# A minibinder against a DUF5104 protein from Dorea longicatena

The surface this binder covers is built from the target's N-terminal helix and nearby loops, which present a hydrophobic patch along with basic side chains. The target is a DUF5104 domain-containing protein from Dorea longicatena, possibly just one domain of it, and the binder has 92 residues. All structures here are computed, and each outcome is a prediction about binding, with no measurement behind it.

Target sequence: MWKVLNALSTNRPKQIKELLQPQLQQQSDIDDQLNSICRFVSGIPKKKEIKSKSESRKYYNMNGNLEKEIIEFNVNFKTRANNPYQMKIKWCEYSPKKPDDKGICFLSVRYLGKTEKNLQGKVRTYAEIK

Starting binder: SSPKEKMQADIRKTVEDIIDTIKVIIKDKGEVNEFKNRLRDAAKEPDENKAKILKIQKEILASAKRKAKPKDMDDLYYLILAIPYVEMLLAQ

A model of the two together, with the target as the first chain:
């Protein structure tokens, strides 16, 4: 969570790329997606306006053994300009049979504020990697 | 205001957030006051004091890492976010 917030606020898409699952890192448009997400968020999150929740999802095989664990983060924050965002991260923490599945497998950021550009119909309110 | 003036204001505001955060983590008021005075003074002229700000922030982070208790971890993580943000602004 914090490493992604750092990369967003400092416009360092390569730092996010290093956290992705290898197969996501190899997608042909991944650099464009990462640049888009970093440009989508403006400024540093305000300390008092960072609210996060996490949840673990566990997947078992037919023998009842833990096969995969994915941690899901839901992070609401506001930047210094009072722009509110919601970030969602799915992080595969445990995947012994498919170690290349480890890493971030989903990242999205949604703008939660008023969009005065809605009158023009051209404002993006959402960016994601999958 | 100009892009440079906005950037320097952002540096100074972030410096104040760093100072407010170390007040929670570092209990020695003398150490906090020393960091506060040095960092605020250097941040008055960010272009001239880039190396000083970088050095002071490195010292701050090292001290905060040694002294942070489990209850201070969100504050410590905020320092790990805010310090590189100042460094990014200084590099522009």
């Amino acid at each position: 969570m914090w490493k992604v917030l750092n990369a967003l606020s400092t416009n360092r898409p390569k730092q996010i790329k290093e956290l992705l699952q290898p197969q996501l890192q190899q997608q042909s448009d991944i650099d464009d997606q990462l640049n888009s997400i970093c440009r989508f968020v403006s400024g540093i999150p305000k300390k008092k306006e960072i609210k996060s929740k996490s949840e673990s999802r566990k997947y078992y095989n037919m023998n009842g053994n833990l096969e995969k664990e994915i941690i899901e983060f839901n992070v609401n924050f506001k930047t210094r300009a009072n722009n509110p965002y919601q970030m969602k991260i799915k992080w595969c923490e445990y995947s012994p049979k498919k170690p290349d599945d480890k890493g971030i497998c989903f990242l999205s950021v949604r703008y939660l504020g008023k969009t005065e550009k809605n009158l023009q119909g051209k404002v993006r309110t959402y960016a994601e990697i999958k | 205001s100009s892009p440079k003036e906005k950037m320097q204001a952002d540096i100074r505001k972030t410096v104040e957030d760093i100072i407010d955060t170390i007040k929670v983590i570092i209990k020695d008021k003398g150490e906090v006051n020393e960091f506060k005075n040095r960092l605020r003074d250097a941040a008055k002229e960010p272009d001239e004091n880039k190396a000083k700000i970088l050095k002071i922030q490195k010292e701050i982070l090292a001290s905060a890492k040694r002294k942070a208790k489990p209850k201070d971890m969100d504050d410590l993580y905020y320092l790990i976010l805010a310090i590189p943000y100042v460094e990014m602004l200084l590099a522009q």

At the start, the binder's helix 1 gathers D10, K13, T14 and D17 around target R80, while its T21, D75 and Y78 meet target K47. Along helix 4, binder Y77, L81, Y85 and M88 lie across the target's N-terminal helix and the loop carrying I44 and P45. Each step mutates the running best and is compared with it.

## Step 1: D72->E

D72->E leaves the ranking essentially unchanged. This binder loop position has no steady contact with the target as either aspartate or glutamate, so the starting design remains the running best.

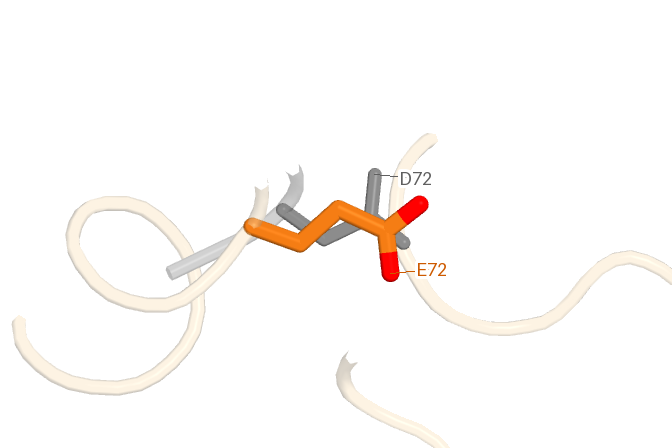
Binder D72->E, with no target residue near enough to draw; close-ups show the old side chain in gray, the new in orange and target residues in blue. The close-ups each come from a single predicted structure, whose polar contacts are dashed; the text counts only contacts that most of the models share.

## Step 2: D75->W

D75->W is strongly disfavored by the calculation. The helix 4 aspartate forms a salt bridge with target K47, and the tryptophan variant cannot be placed reliably on the target. Trading a complementary charge for a bulky neutral ring is the likely cause, and D75 stays.

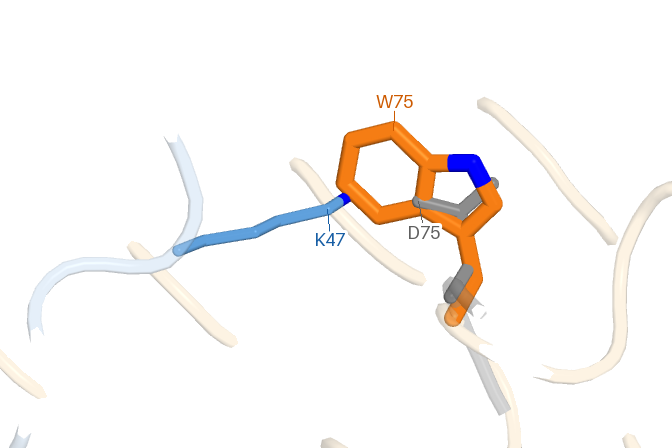
Binder D75->W near target K47, with the variant laid onto the earlier design's pose.

## Step 3: Y77->N and A82->N

With Y77->N and A82->N, the design ranks lower. In helix 4, Y77 rests against target W2 and A82 only grazes target I44. The variant's binding mode is uncertain, so neither asparagine can be singled out, and both are dropped.

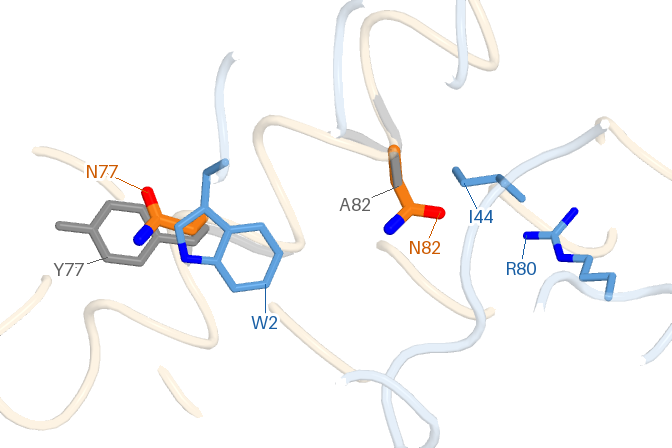
Binder Y77->N and A82->N, with target W2, I44 and R80.

## Step 4: D10->M and T14->I

The pair D10->M and T14->I is predicted to bind more weakly. Both helix 1 residues engage target R80, D10 through a salt bridge and T14 through a hydrogen bond. No dependable model of the new complex emerges, but hydrophobic side chains can supply neither interaction, which plausibly explains the loss. The polar pair stays.

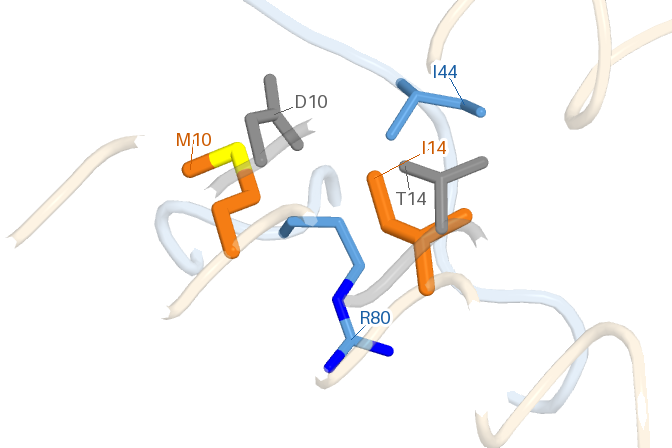
Binder D10->M and T14->I, with target I44 and R80.

## Step 5: K13->A and D72->E

K13->A together with D72->E ranks higher and becomes the running best. Alanine still lies against target R80, as the lysine did, and binder Y78 gains a hydrogen bond to the backbone of target P45. E72 remains out of contact and was neutral alone, so K13->A probably drives the gain, perhaps by removing a positive charge beside the arginine.

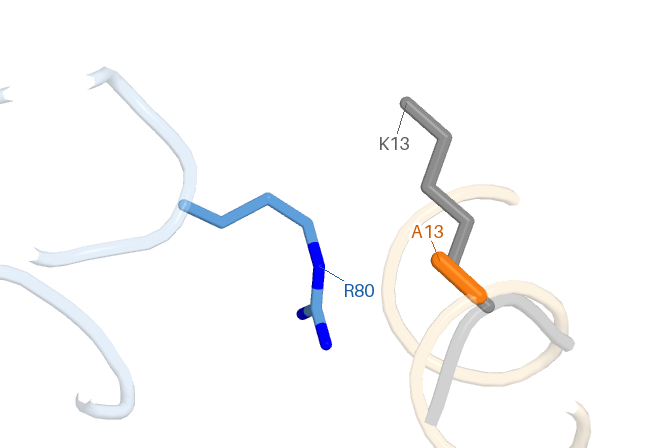
Binder K13->A beside target R80.

## Step 6: D10->E and A82->R

Predicted binding is much weaker with D10->E and A82->R, and the pair is discarded. Glutamate keeps the charge that D10 offers target R80 but lengthens its reach, while arginine puts a long cation where alanine just brushed target I44. Either could disrupt the fit, and the variant's placement is too uncertain to say which.

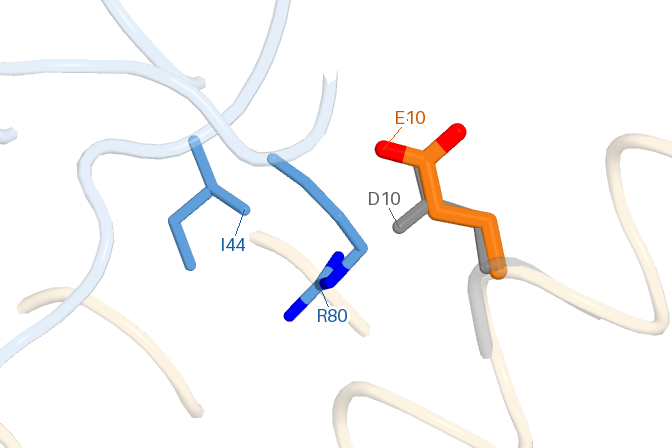
Binder D10->E with target I44 and R80, the variant laid onto the earlier design's pose.

## Step 7: E34->R

E34->R makes no appreciable difference to the ranking. This helix 2 position has no lasting target contact before or after, which probably explains why even a charge reversal is tolerated. It is not carried forward.

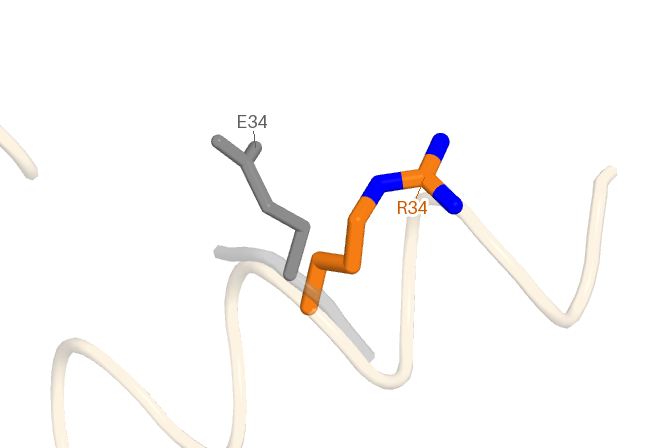
Binder E34->R, with no target residue close enough to draw.

## Step 8: I83->M

The calculation is indifferent to I83->M. Although the position lies in helix 4, neither hydrophobic side chain steadily engages the target, and the running best keeps its isoleucine.

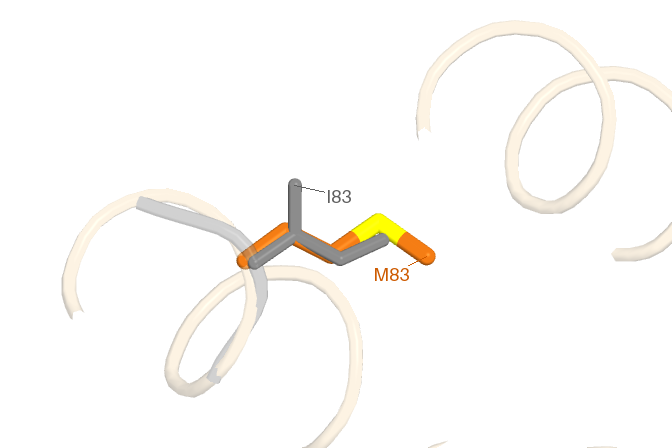
Binder I83->M, with no target residue within drawing range.

## Step 9: D75->V and L81->I

Combining D75->V and L81->I ranks far lower, with no trustworthy binding mode. Valine cannot replace the salt bridge to target K47, and beta-branched isoleucine may fit poorly where L81 nestles among target W2, L5, N6, I44 and P45. Losing the aspartate could be enough, as step 2 suggests. Neither mutation is kept.

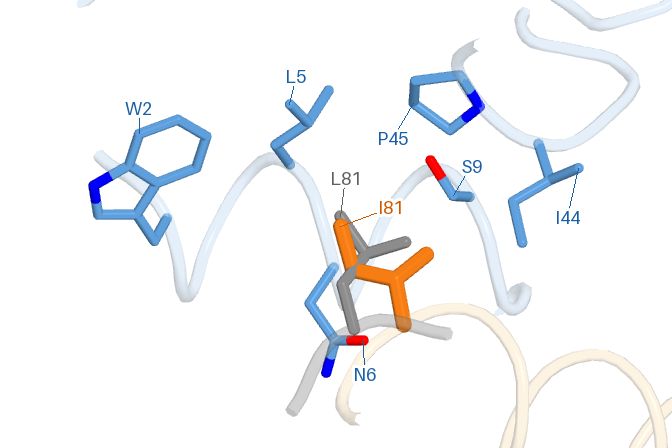
Binder L81->I among target W2, L5, N6, S9, I44 and P45.

## Step 10: P84->Y

P84->Y is predicted to bind much more tightly and becomes the running best. The helix 4 proline only skims target N6 and T10, whereas tyrosine lies against target T10 and R12. Removing a proline may also allow a more regular helix.

The wider interface shifts too. Binder D74 gains a hydrogen bond to target W2, binder Y78 settles against that tryptophan, and binder D10 adds a backbone hydrogen bond to target R80. Binder T21 loses its hydrogen bond to target K47, and binder L81 its contact with W2.

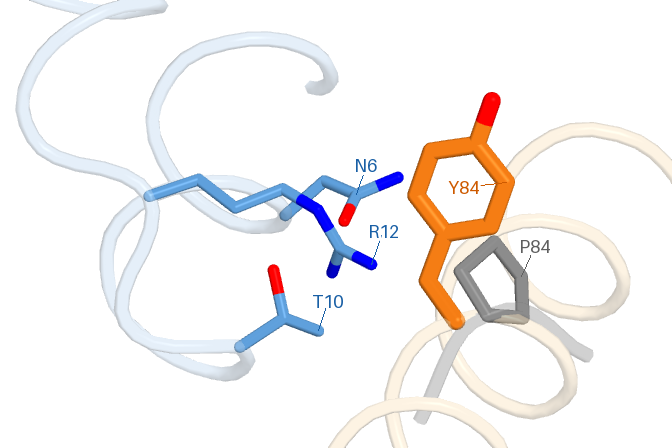
Binder P84->Y, with target N6, T10 and R12.

## Step 11: D74->R and L81->F

The calculation strongly disfavors D74->R with L81->F, so both are dropped. Arginine still touches target W2 but exchanges the aspartate's hydrogen bond there for one to the backbone of target I50. Phenylalanine keeps the leucine's partners and also reaches target W2 and P45, while binder D10 loses its backbone bond to target R80. Broader contact is no help here: the ring may crowd the patch, or the added positive charge may suit this basic surface poorly.

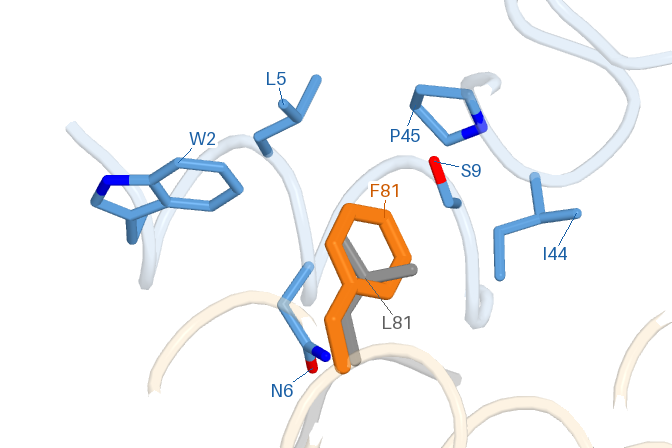
Binder L81->F among target W2, L5, N6, S9, I44 and P45.

## Step 12: E87->P

E87->P ranks lower and is not retained. The glutamate's salt bridge with target R12 disappears, proline makes no steady contact in its place, and binder Y84 comes away from target T10. Both the missing charge and a distortion of helix 4 could contribute.

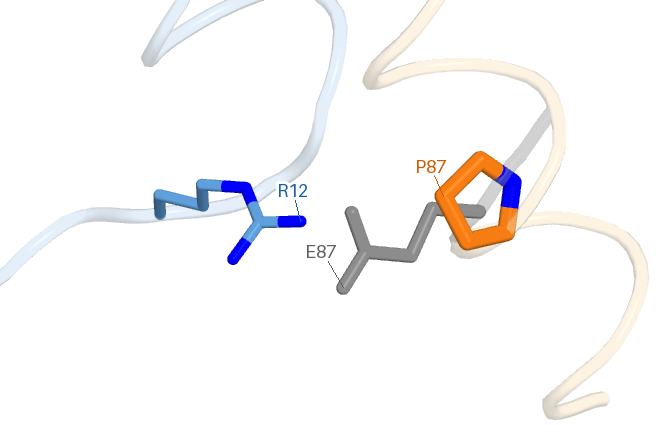
Binder E87->P near target R12.

## Step 13: V24->Y and Y84->N

V24->Y with Y84->N ranks about level with the running best, which stays in place. In helix 1, valine grazes target K47 and tyrosine does little more, brushing K47 and K48, while binder T21 comes to rest on K47. N84 gives up the ring's contact with target T10 and R12 for a hydrogen bond to target N6. This hints that step 10 owed much to removing proline, though these two mutations could offset each other.

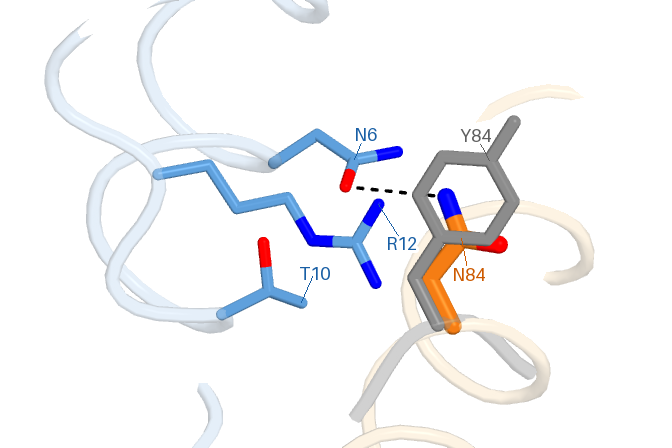
Binder Y84->N, with target N6, T10 and R12.

## Step 14: Y77->N and Y84->D

Y77->N plus Y84->D is favored by the calculation and becomes the running best. N77 keeps the tyrosine's contact with target W2, and binder L81 regains its own. D84 trades contact with target T10 and R12 for a hydrogen bond to target N6; its charge may suit the basic surroundings, although it forms no salt bridge.

Neither mutation is isolated. The presence of N77 in this design does cast suspicion on A82->N in step 3, though the background has changed.

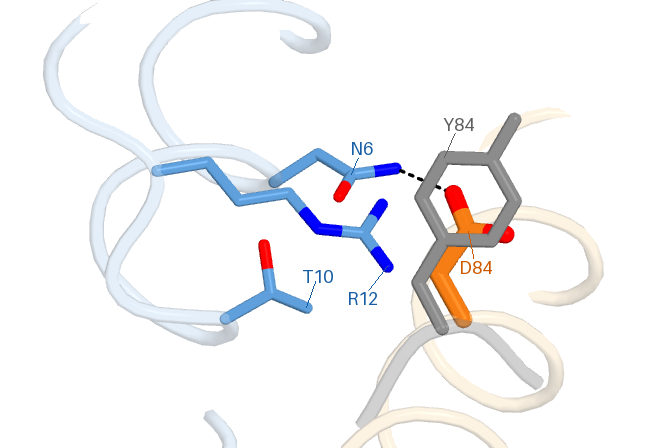
Binder Y84->D, with target N6, T10 and R12.

## Step 15: N77->S and Y85->H

With N77->S and Y85->H, predicted binding is far weaker, and the running best stands. Serine still touches target W2, as asparagine did. Y85 covers target G43 and I44, whereas histidine keeps I44, loses G43 and hydrogen-bonds to the backbone of target S9. The smaller, more polar ring may cover this loop less well, but serine could share the blame.

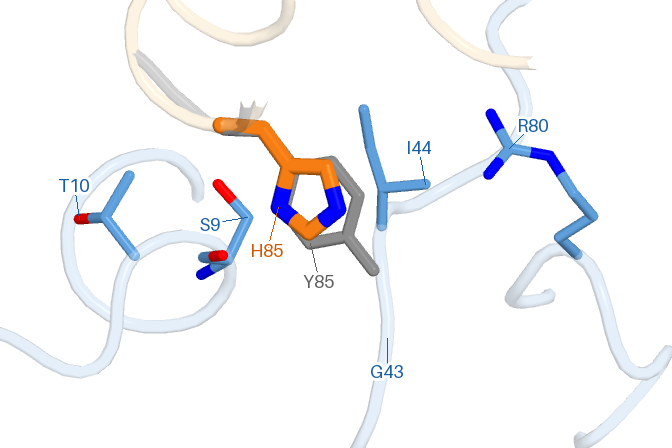
Binder Y85->H, with target S9, T10, G43, I44 and R80.

## Step 16: D74->L and D84->Q

The variant carrying D74->L and D84->Q ranks lower and is set aside. L74 lies against target K47, abandoning the aspartate's contact and hydrogen bond with target W2. Q84 preserves the hydrogen bond to target N6 and also touches R12. The lost bond to W2 is a plausible cause, as is the removal of negative charge at both positions.

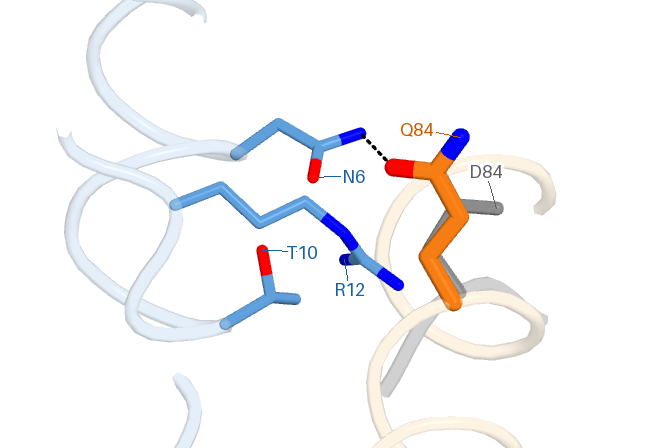
Binder D84->Q, with target N6, T10 and R12.

## The resulting design

The best design overall comes from step 14 and carries K13->A, D72->E, Y77->N and P84->D relative to the start. It ranks far higher than the starting binder, and its interface is predicted with confidence.

Final binder: SSPKEKMQADIRATVEDIIDTIKVIIKDKGEVNEFKNRLRDAAKEPDENKAKILKIQKEILASAKRKAKPKEMDDLNYLILAIDYVEMLLAQ

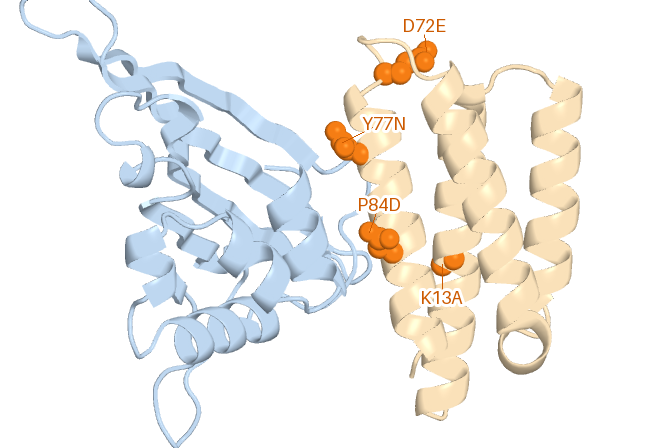
The whole final complex, with the target pale blue, the binder pale orange and side chains that differ from the start as orange spheres.

## What this target wants from a binder

The predictions favor a hydrophobic center bordered by acidic and polar groups. On helix 4, binder L81 sits among target W2, L5, N6, S9 and I44, supported by binder Y78 against W2, K47 and I50, Y85 against G43 and I44, and M88 against T10. Leucine at 81 and tyrosine at 85 are the safest choices, although their replacements were tried only in pairs.

Around this center, the calculation favors binder D75 for target K47 and binder D74 for target W2. On helix 1, D10, T14 and D17 supply charge and hydrogen bonds to target R80, with alanine apparently better than lysine at 13. Binder position 84 accommodates either an aromatic ring or a short polar side chain that bonds to target N6, and position 77 need not be aromatic.

The predictions argue against proline at binder positions 84 and 87, hydrophobic replacements for the interface aspartates and, more tentatively, enlarging A82 or adding positive charge near the target's basic residues. The mutations tried at binder positions 34, 72 and 83, which lack steady target contacts, make little predicted difference.